Q: What is the target?

A: A ferredoxin from Bradymonadaceae, or possibly one domain of it.

Q: Here is the target sequence: MTSIDDSCSTIAENHCANCYSCAATVDGVTGAELCDVPSADGASENGCVDFLTEQCEREARTMQDPFGDLDQCEAALDDETCDGLVEREALDRPSAPERCERFL

And here is the starting binder, a nanobody: EVQLVESGGGLVQAGGSLRLSCVASGIDVDETGLAWYRQPPGNERDWVATINGDKILYADSVKGRFTVSRDNAKNTLYLQMNSLEPEDTATYYCWDINNKIWGQGTLVTVSS

Computed backbone of the complex, before any changes:
């Protein structure tokens, strides 16, 4: 059974895992920078997840039917690459894939 | 008017090296975010490397083999490409991040 809270936790966990694993292999970036999370919250991957989950839940609860958009975001995060994250950071673009920009 | 002109492309054997140049006019390379992209034949343009302020970042496939640098006196961005592989074959483009201007491109062909 999927809820807004479950969907938001899943996409936040996936996005933060992507950012922090990528940051471990790339000089000059942090997980917080790659995920657009404030440095205080992004001191750890868990802090990243907590911050983005709350942000996602706040946005999704304003929507009449968020689940289609949440599913599209999850699929986009499954396809995410470190090169994609780093390119967006290097160009000062939003960290999350387009399908996730509303939530993350 | 901002213009970017790439040069230095050509035919090189696998394992070889090549240095590309991007001469800028209308901007200062030391004050502008600049990037290298490449477009393999029949494919989309792929990000290669960026120099933007103090941040220098590379795509995973070129890390350790390619180096970006600037020569402010010549207002030129460079891409030093070492240990070239056939998959590096592409047209290479210089990109001005702020003004959103592409150069015309320079073709690099890496033969086996």
């Amino acid at each position: 059974m999927t809820s807004i809270d479950d969907s938001c936790s899943t996409i936040a966990e996936n996005h933060c895992a992507n950012c922090y694993s990528c940051a471990a292999t790339v000089d000059g970036v942090t997980g917080a920078e790659l995920c657009d999370v404030p440095s205080a919250d992004g001191a750890s991957e868990n802090g990243c997840v907590d911050f983005l989950t709350e942000q996602c839940e706040r946005e999704a609860r304003t929507m009449q039917d968020p689940f289609g958009d949440l599913d599209q975001c999850e699929a986009a995060l499954d396809d995410e690459t470190c090169d994609g994250l780093v390119e967006r950071e290097a160009l000062d673009r939003p960290s999350a894939p387009e399908r996730c920009e509303r939530f993350l | 008017e901002v213009q970017l002109v790439e040069s230095g492309g050509g035919l090189v054997q696998a394992g070889g090296s090549l240095r590309l140049s991007c001469v800028a006019s209308g901007i200062d390379v030391d004050e502008t975010g600049l990037a290298w992209y490449r477009q393999p034949p029949g494919n989309e343009r792929d990000w290669v490397a960026t120099i933007n302020g103090d941040k220098i970042l590379y795509a995973d496939s070129v890390k350790g083999r390619f180096t970006v640098s600037r020569d402010n006196a010549k207002n030129t961005l460079y891409l030093q490409m070492n240990s070239l592989e056939p998959e590096d074959t592409a047209t290479y483009y210089c990109w001005d991040i702020n003004n959103k201007i592409w150069g015309q491109g320079t073709l690099v062909t890496v033969s086996s």

Which site are we looking at?

A: A patch that includes the target's helical residues Glu33, Asp83, Val86, Glu87, Glu89, Ala90 and Leu91, and loop residues Val26 through Val29, Asp92 and Arg93. Numbering runs sequentially along each chain, with no antibody scheme. All structures and outcomes here are computed, not measured.

Q: Say we swap the binder's leucine 57 to isoleucine, in CDR2. Gain, loss, or no real change in binding?

A: A predicted loss. Neither this design nor the starting one docks reliably, so contacts cannot explain it. The start remains the running best.

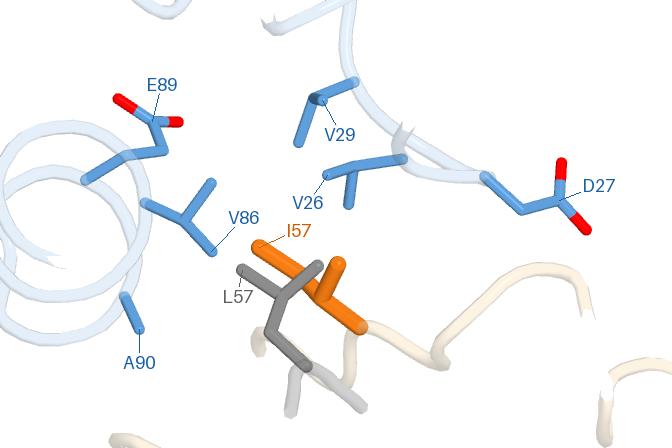
Leucine 57 to isoleucine, with the old side chain gray, the new one orange, and target residues including Val29, Val86 and Ala90 blue. These views use one predicted model apiece and draw its polar contacts as dashes; the text counts only contacts that most of the models share.

Q: How does a design with leucine 57 to valine and tyrosine 58 to asparagine compare with the running best?

A: It is predicted to bind more weakly. There is still no dependable pose, and the effects of these CDR2 swaps cannot be separated.

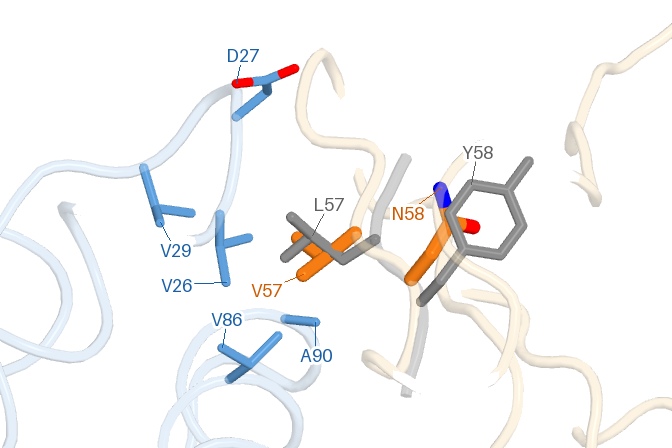
Leucine 57 to valine and tyrosine 58 to asparagine, with target Val29, Val86 and Ala90.

Q: Does alanine 59 to asparagine, also in CDR2, improve the fit?

A: No, predicted binding worsens. The binder's placement stays uncertain, leaving no structural explanation.

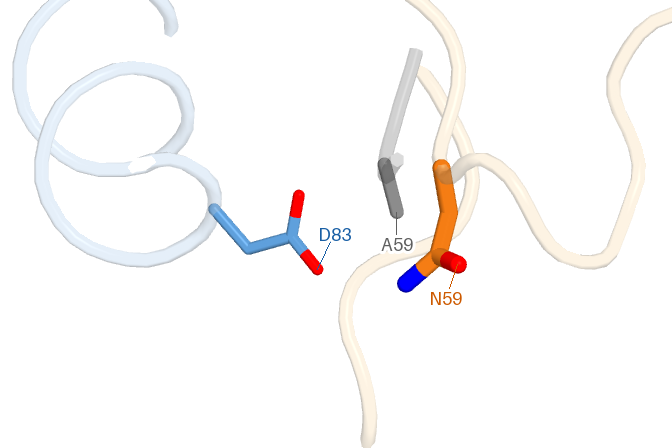
Alanine 59 to asparagine, with target Asp83.

Q: Suppose we swap lysine 55 to arginine and alanine 59 to arginine. Gain, loss, or neither?

A: A predicted gain, making this the running best. A clear pose appears, with CDR2 against the target. Arg55 forms salt bridges with target Glu33 and Glu89, rests against the latter, and hydrogen-bonds to the backbone of target Gly28. Arg59 lies against target Asp83 in another salt bridge. Arginine's positive charge plausibly suits these acidic residues, though this design cannot divide the credit between the swaps.

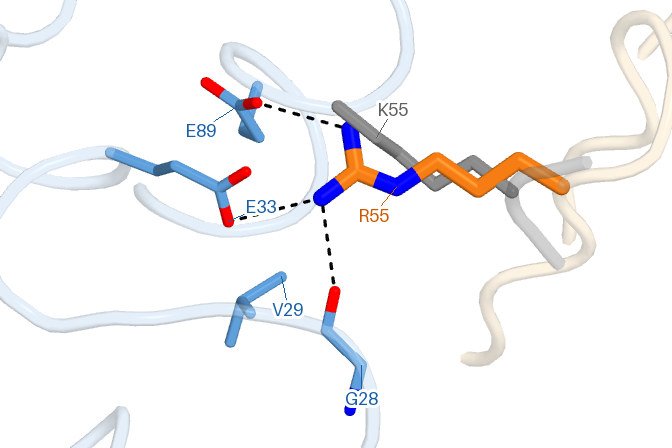
Lysine 55 to arginine, with target Gly28, Glu33 and Glu89.

Q: How does arginine 59 to glutamine compare with that running best?

A: Modelled binding is far weaker. Neutral glutamine cannot keep the salt bridge to target Asp83, and the pose becomes unreliable, suggesting that Arg59 is an anchor.

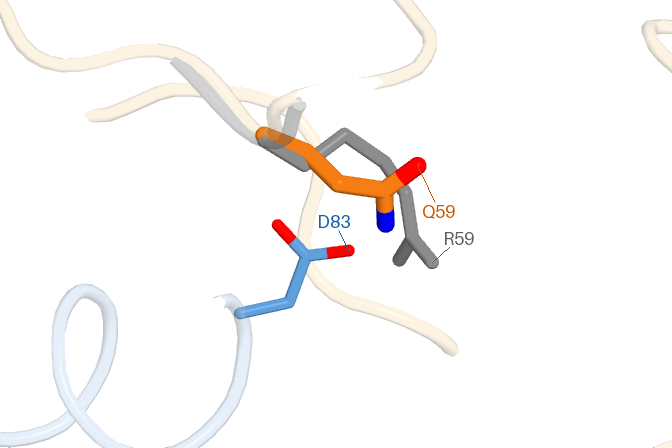
Arginine 59 to glutamine, laid onto the earlier pose, with target Asp83.

Q: Does leucine 57 to phenylalanine improve complementarity?

A: Yes, predicted binding improves, and the swap is kept. Leucine touches target Val29, Val86 and Ala90. Phenylalanine keeps the contacts with Val86 and Ala90, while binder Asn52 gains a hydrogen bond to the Ala90 backbone. The flat ring may seat CDR2 better on this nonpolar patch.

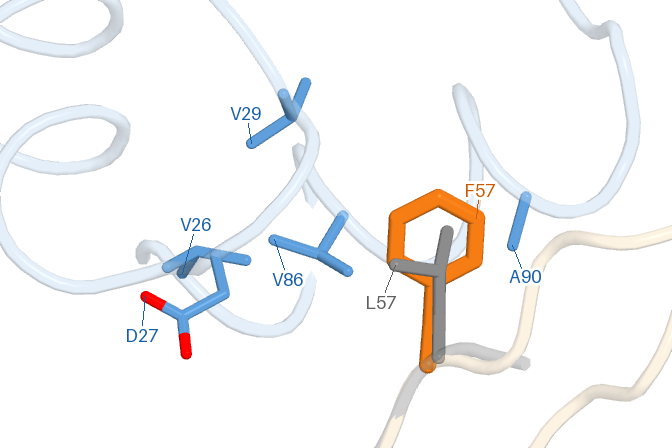
Leucine 57 to phenylalanine, with target Val29, Val86 and Ala90.

Q: Say we combine phenylalanine 57 to tyrosine with tryptophan 95 to tyrosine, in CDR3. Gain, loss, or no real change?

A: No real change is predicted, so the running best stands. Tyr57 adds target Val29 and Glu89 to the ring's contacts, while Tyr95 loses tryptophan's faint contact with target Leu91. Both swaps may be neutral, or they may cancel.

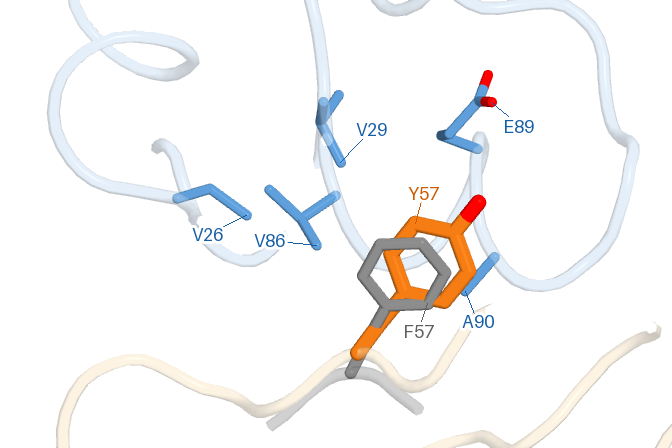
Phenylalanine 57 to tyrosine, with target Val29, Val86, Glu89 and Ala90.

Q: Describe binding with arginine 55 to histidine and arginine 59 to asparagine.

A: It is expected to be far weaker, with no settled pose. These shorter, largely neutral side chains probably cannot replace the salt bridges to target Glu33, Glu89 and Asp83. Losing Arg59 alone is already very costly, so histidine's share is unclear.

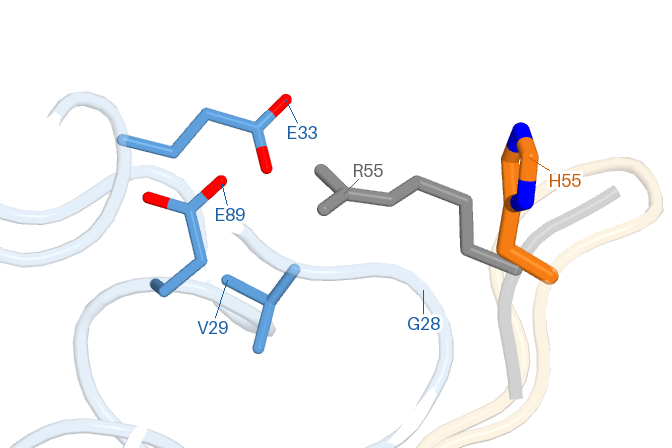
Arginine 55 to histidine, laid onto the earlier pose, with target Gly28, Glu33 and Glu89.

Q: Does asparagine 52 to arginine, in CDR2, improve the interface?

A: No, computed binding is about the same, and Asn52 stays. Arginine keeps the hydrogen bond to the backbone of target Ala90 and adds one to that of Glu89. The cost of ordering a long, flexible side chain may offset the addition.

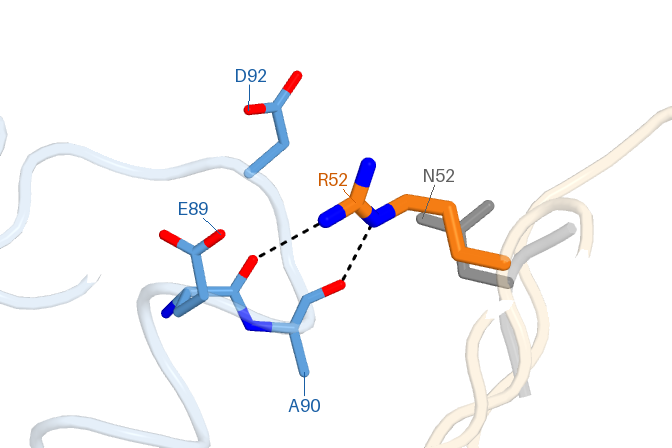
Asparagine 52 to arginine, with target Glu89, Ala90 and Asp92.

Q: Suppose we swap asparagine 52 to leucine and phenylalanine 57 to tryptophan. Gain, loss, or neither?

A: A large predicted loss, and the binder no longer docks convincingly. Leucine's side chain cannot hydrogen-bond to target Ala90, and tryptophan may be too bulky against Val86 and Ala90. Either could be responsible.

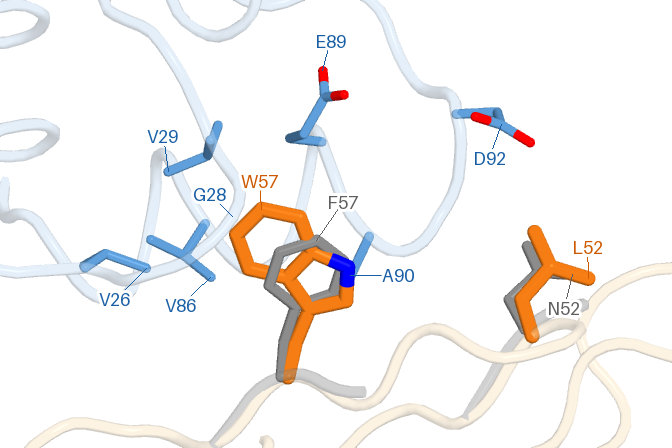
Asparagine 52 to leucine and phenylalanine 57 to tryptophan, laid onto the earlier pose, with target Val86, Ala90 and Asp92.

Q: How does isoleucine 97 to glutamate, in CDR3, compare with the running best?

A: It is predicted to bind far more tightly and becomes the running best. Isoleucine simply rests on target Leu91. Glutamate keeps that contact and also lies against target Arg93, forming a salt bridge that probably drives the gain. Elsewhere, binder Trp47, Thr50 and Phe57 pick up contacts with target Asp83, Leu91 and Val26, respectively.

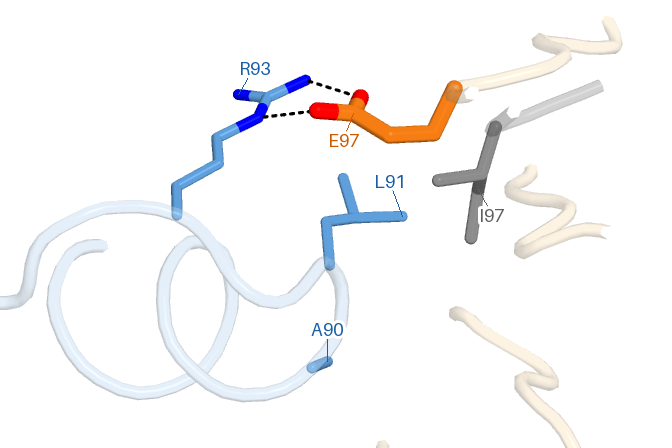
Isoleucine 97 to glutamate, with target Leu91 and Arg93.

Q: Does glycine 33 to leucine, in the binder's CDR1, improve complementarity?

A: No, predicted binding is essentially unchanged, so glycine stays. Glycine only grazes target Leu91, whereas leucine presses against Leu91 and Asp92. Binder Phe57 gains target Glu89 but loses Val26, and binder Trp47 loses target Asp83. It looks like an even trade.

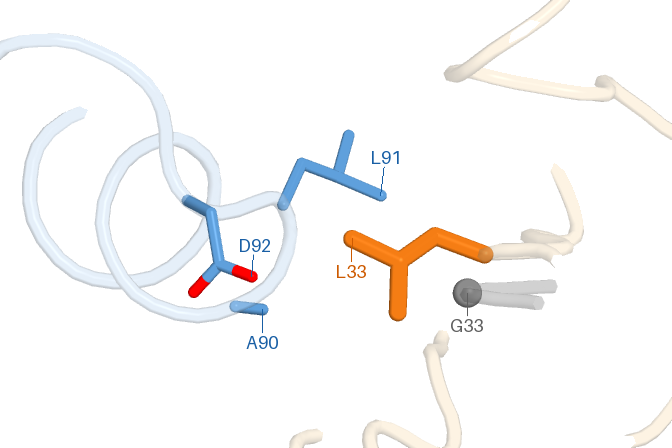
Glycine 33 to leucine, with target Leu91 and Asp92.

Q: Say we introduce asparagine 52 to serine and arginine 59 to glutamate. Gain, loss, or no real change?

A: A large loss in modelled binding. In the running best, Asn52 hydrogen-bonds to target Asp92 and the Ala90 backbone, but serine merely brushes Ala90. Glu59 still touches target Asp83, with like charges replacing the salt bridge, and binder Phe57 loses target Val26. Repulsion is a likely cause, though both swaps may contribute.

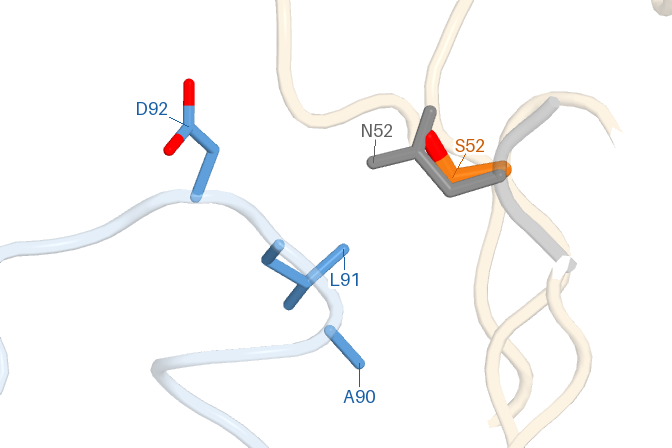
Asparagine 52 to serine, with target Ala90 and Asp92.

Q: Describe binding with glycine 33 to asparagine and threonine 50 to tyrosine.

A: It is predicted to be far weaker, with no trustworthy pose. Thr50, in CDR2, sits against target Ala90 and Leu91, where a tyrosine ring may not fit. Since binder position 33 tolerates leucine, Tyr50 is the likelier cause, but no design isolates it.

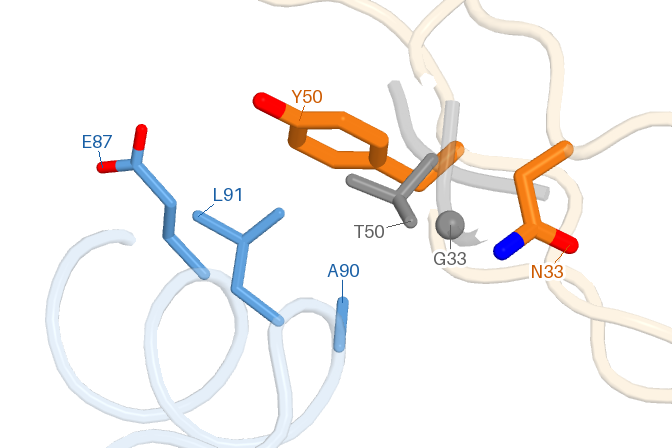
Glycine 33 to asparagine and threonine 50 to tyrosine, with target Glu87, Ala90 and Leu91.

Q: Does glutamate 97 to valine improve the fit?

A: No, computed binding worsens sharply. Valine retains contact with target Leu91 but loses Arg93, and binder Thr50 and Phe57 lose target Leu91 and Val26, respectively. With isoleucine also faring much worse than glutamate, the charge pair appears to be what matters.

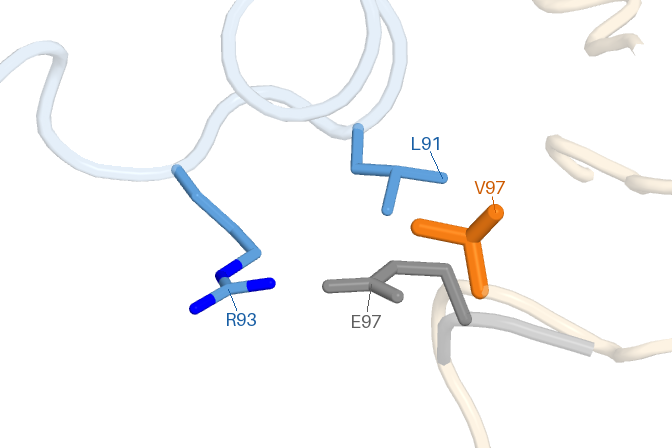
Glutamate 97 to valine, with target Leu91 and Arg93.

Q: Suppose we swap the binder's glycine 33 to glutamate. Gain, loss, or neither?

A: Neither, by prediction, and the swap is not kept. Glutamate makes fuller contact with target Leu91 and reaches Asp92, but puts two negative charges close together, while binder Phe57 loses target Val26. These effects may balance.

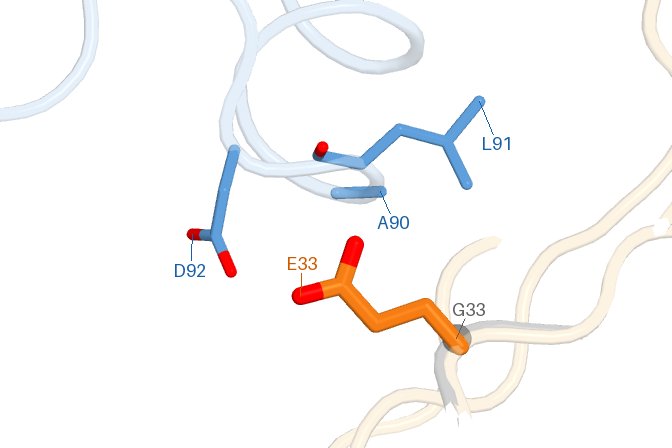
Glycine 33 to glutamate, with target Leu91 and Asp92.

Q: How does a design with alanine 35 to serine, in CDR1, and arginine 55 to asparagine compare with the running best?

A: It is predicted to bind more weakly. Position 35 only skims target Leu91 either way, but Asn55 loses arginine's bonds to target Gly28 and Glu89. Binder Thr50 and Phe57 also slip off target Leu91 and Val26. Losing Arg55 is the more plausible cause, though the swaps come together.

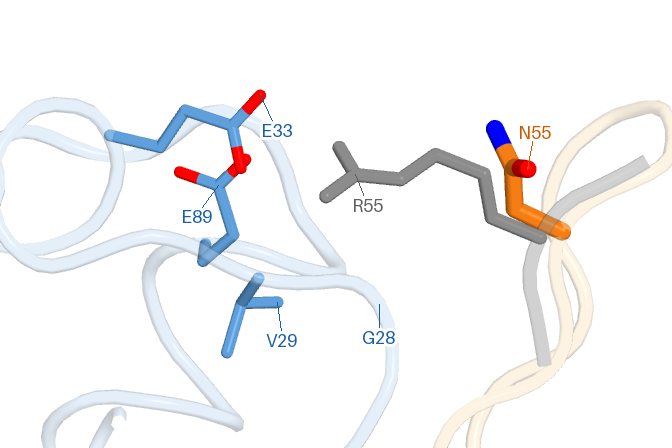
Arginine 55 to asparagine, with target Gly28, Glu33 and Glu89.

Q: Which design is best overall?

A: The one carrying lysine 55 to arginine, leucine 57 to phenylalanine, alanine 59 to arginine and isoleucine 97 to glutamate. It has a confidently modelled interface and is predicted to bind far better than the start.

Its sequence is: EVQLVESGGGLVQAGGSLRLSCVASGIDVDETGLAWYRQPPGNERDWVATINGDRIFYRDSVKGRFTVSRDNAKNTLYLQMNSLEPEDTATYYCWDENNKIWGQGTLVTVSS

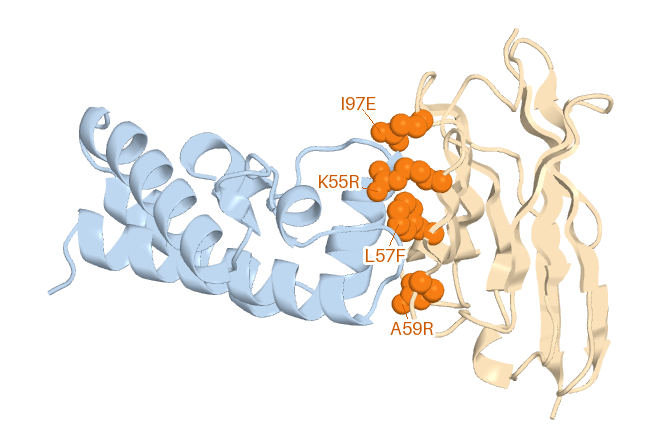
The final complex, with the target pale blue, the binder pale orange and the side chains that differ from the start as orange spheres.

Q: What does this target want from a binder?

A: The predictions favor matched charges around a nonpolar center. Binder Arg59 pairs with target Asp83, and binder Glu97 with target Arg93. Binder Arg55 pairs with target Glu89, though its contribution is never isolated.

In the center, they favor phenylalanine, or perhaps tyrosine, at binder position 57, against target Val26, Val29, Val86 and Ala90. A compact residue like threonine seems to suit position 50, and a hydrogen-bond donor with enough reach, asparagine or arginine, suits position 52. The binder's framework also takes part: Tyr37 hydrogen-bonds to target Glu87, the Asp60 backbone bonds to target Asp83, and Trp47 lies across target Asp83, Val86 and Glu87.

The predictions argue against neutral or acidic residues at 59 and nonpolar ones at 97. From paired swaps only, they also caution against tyrosine at 50, leucine or serine at 52, shorter neutral residues at 55 and tryptophan at 57. Extra contacts from binder position 33 bring no predicted benefit.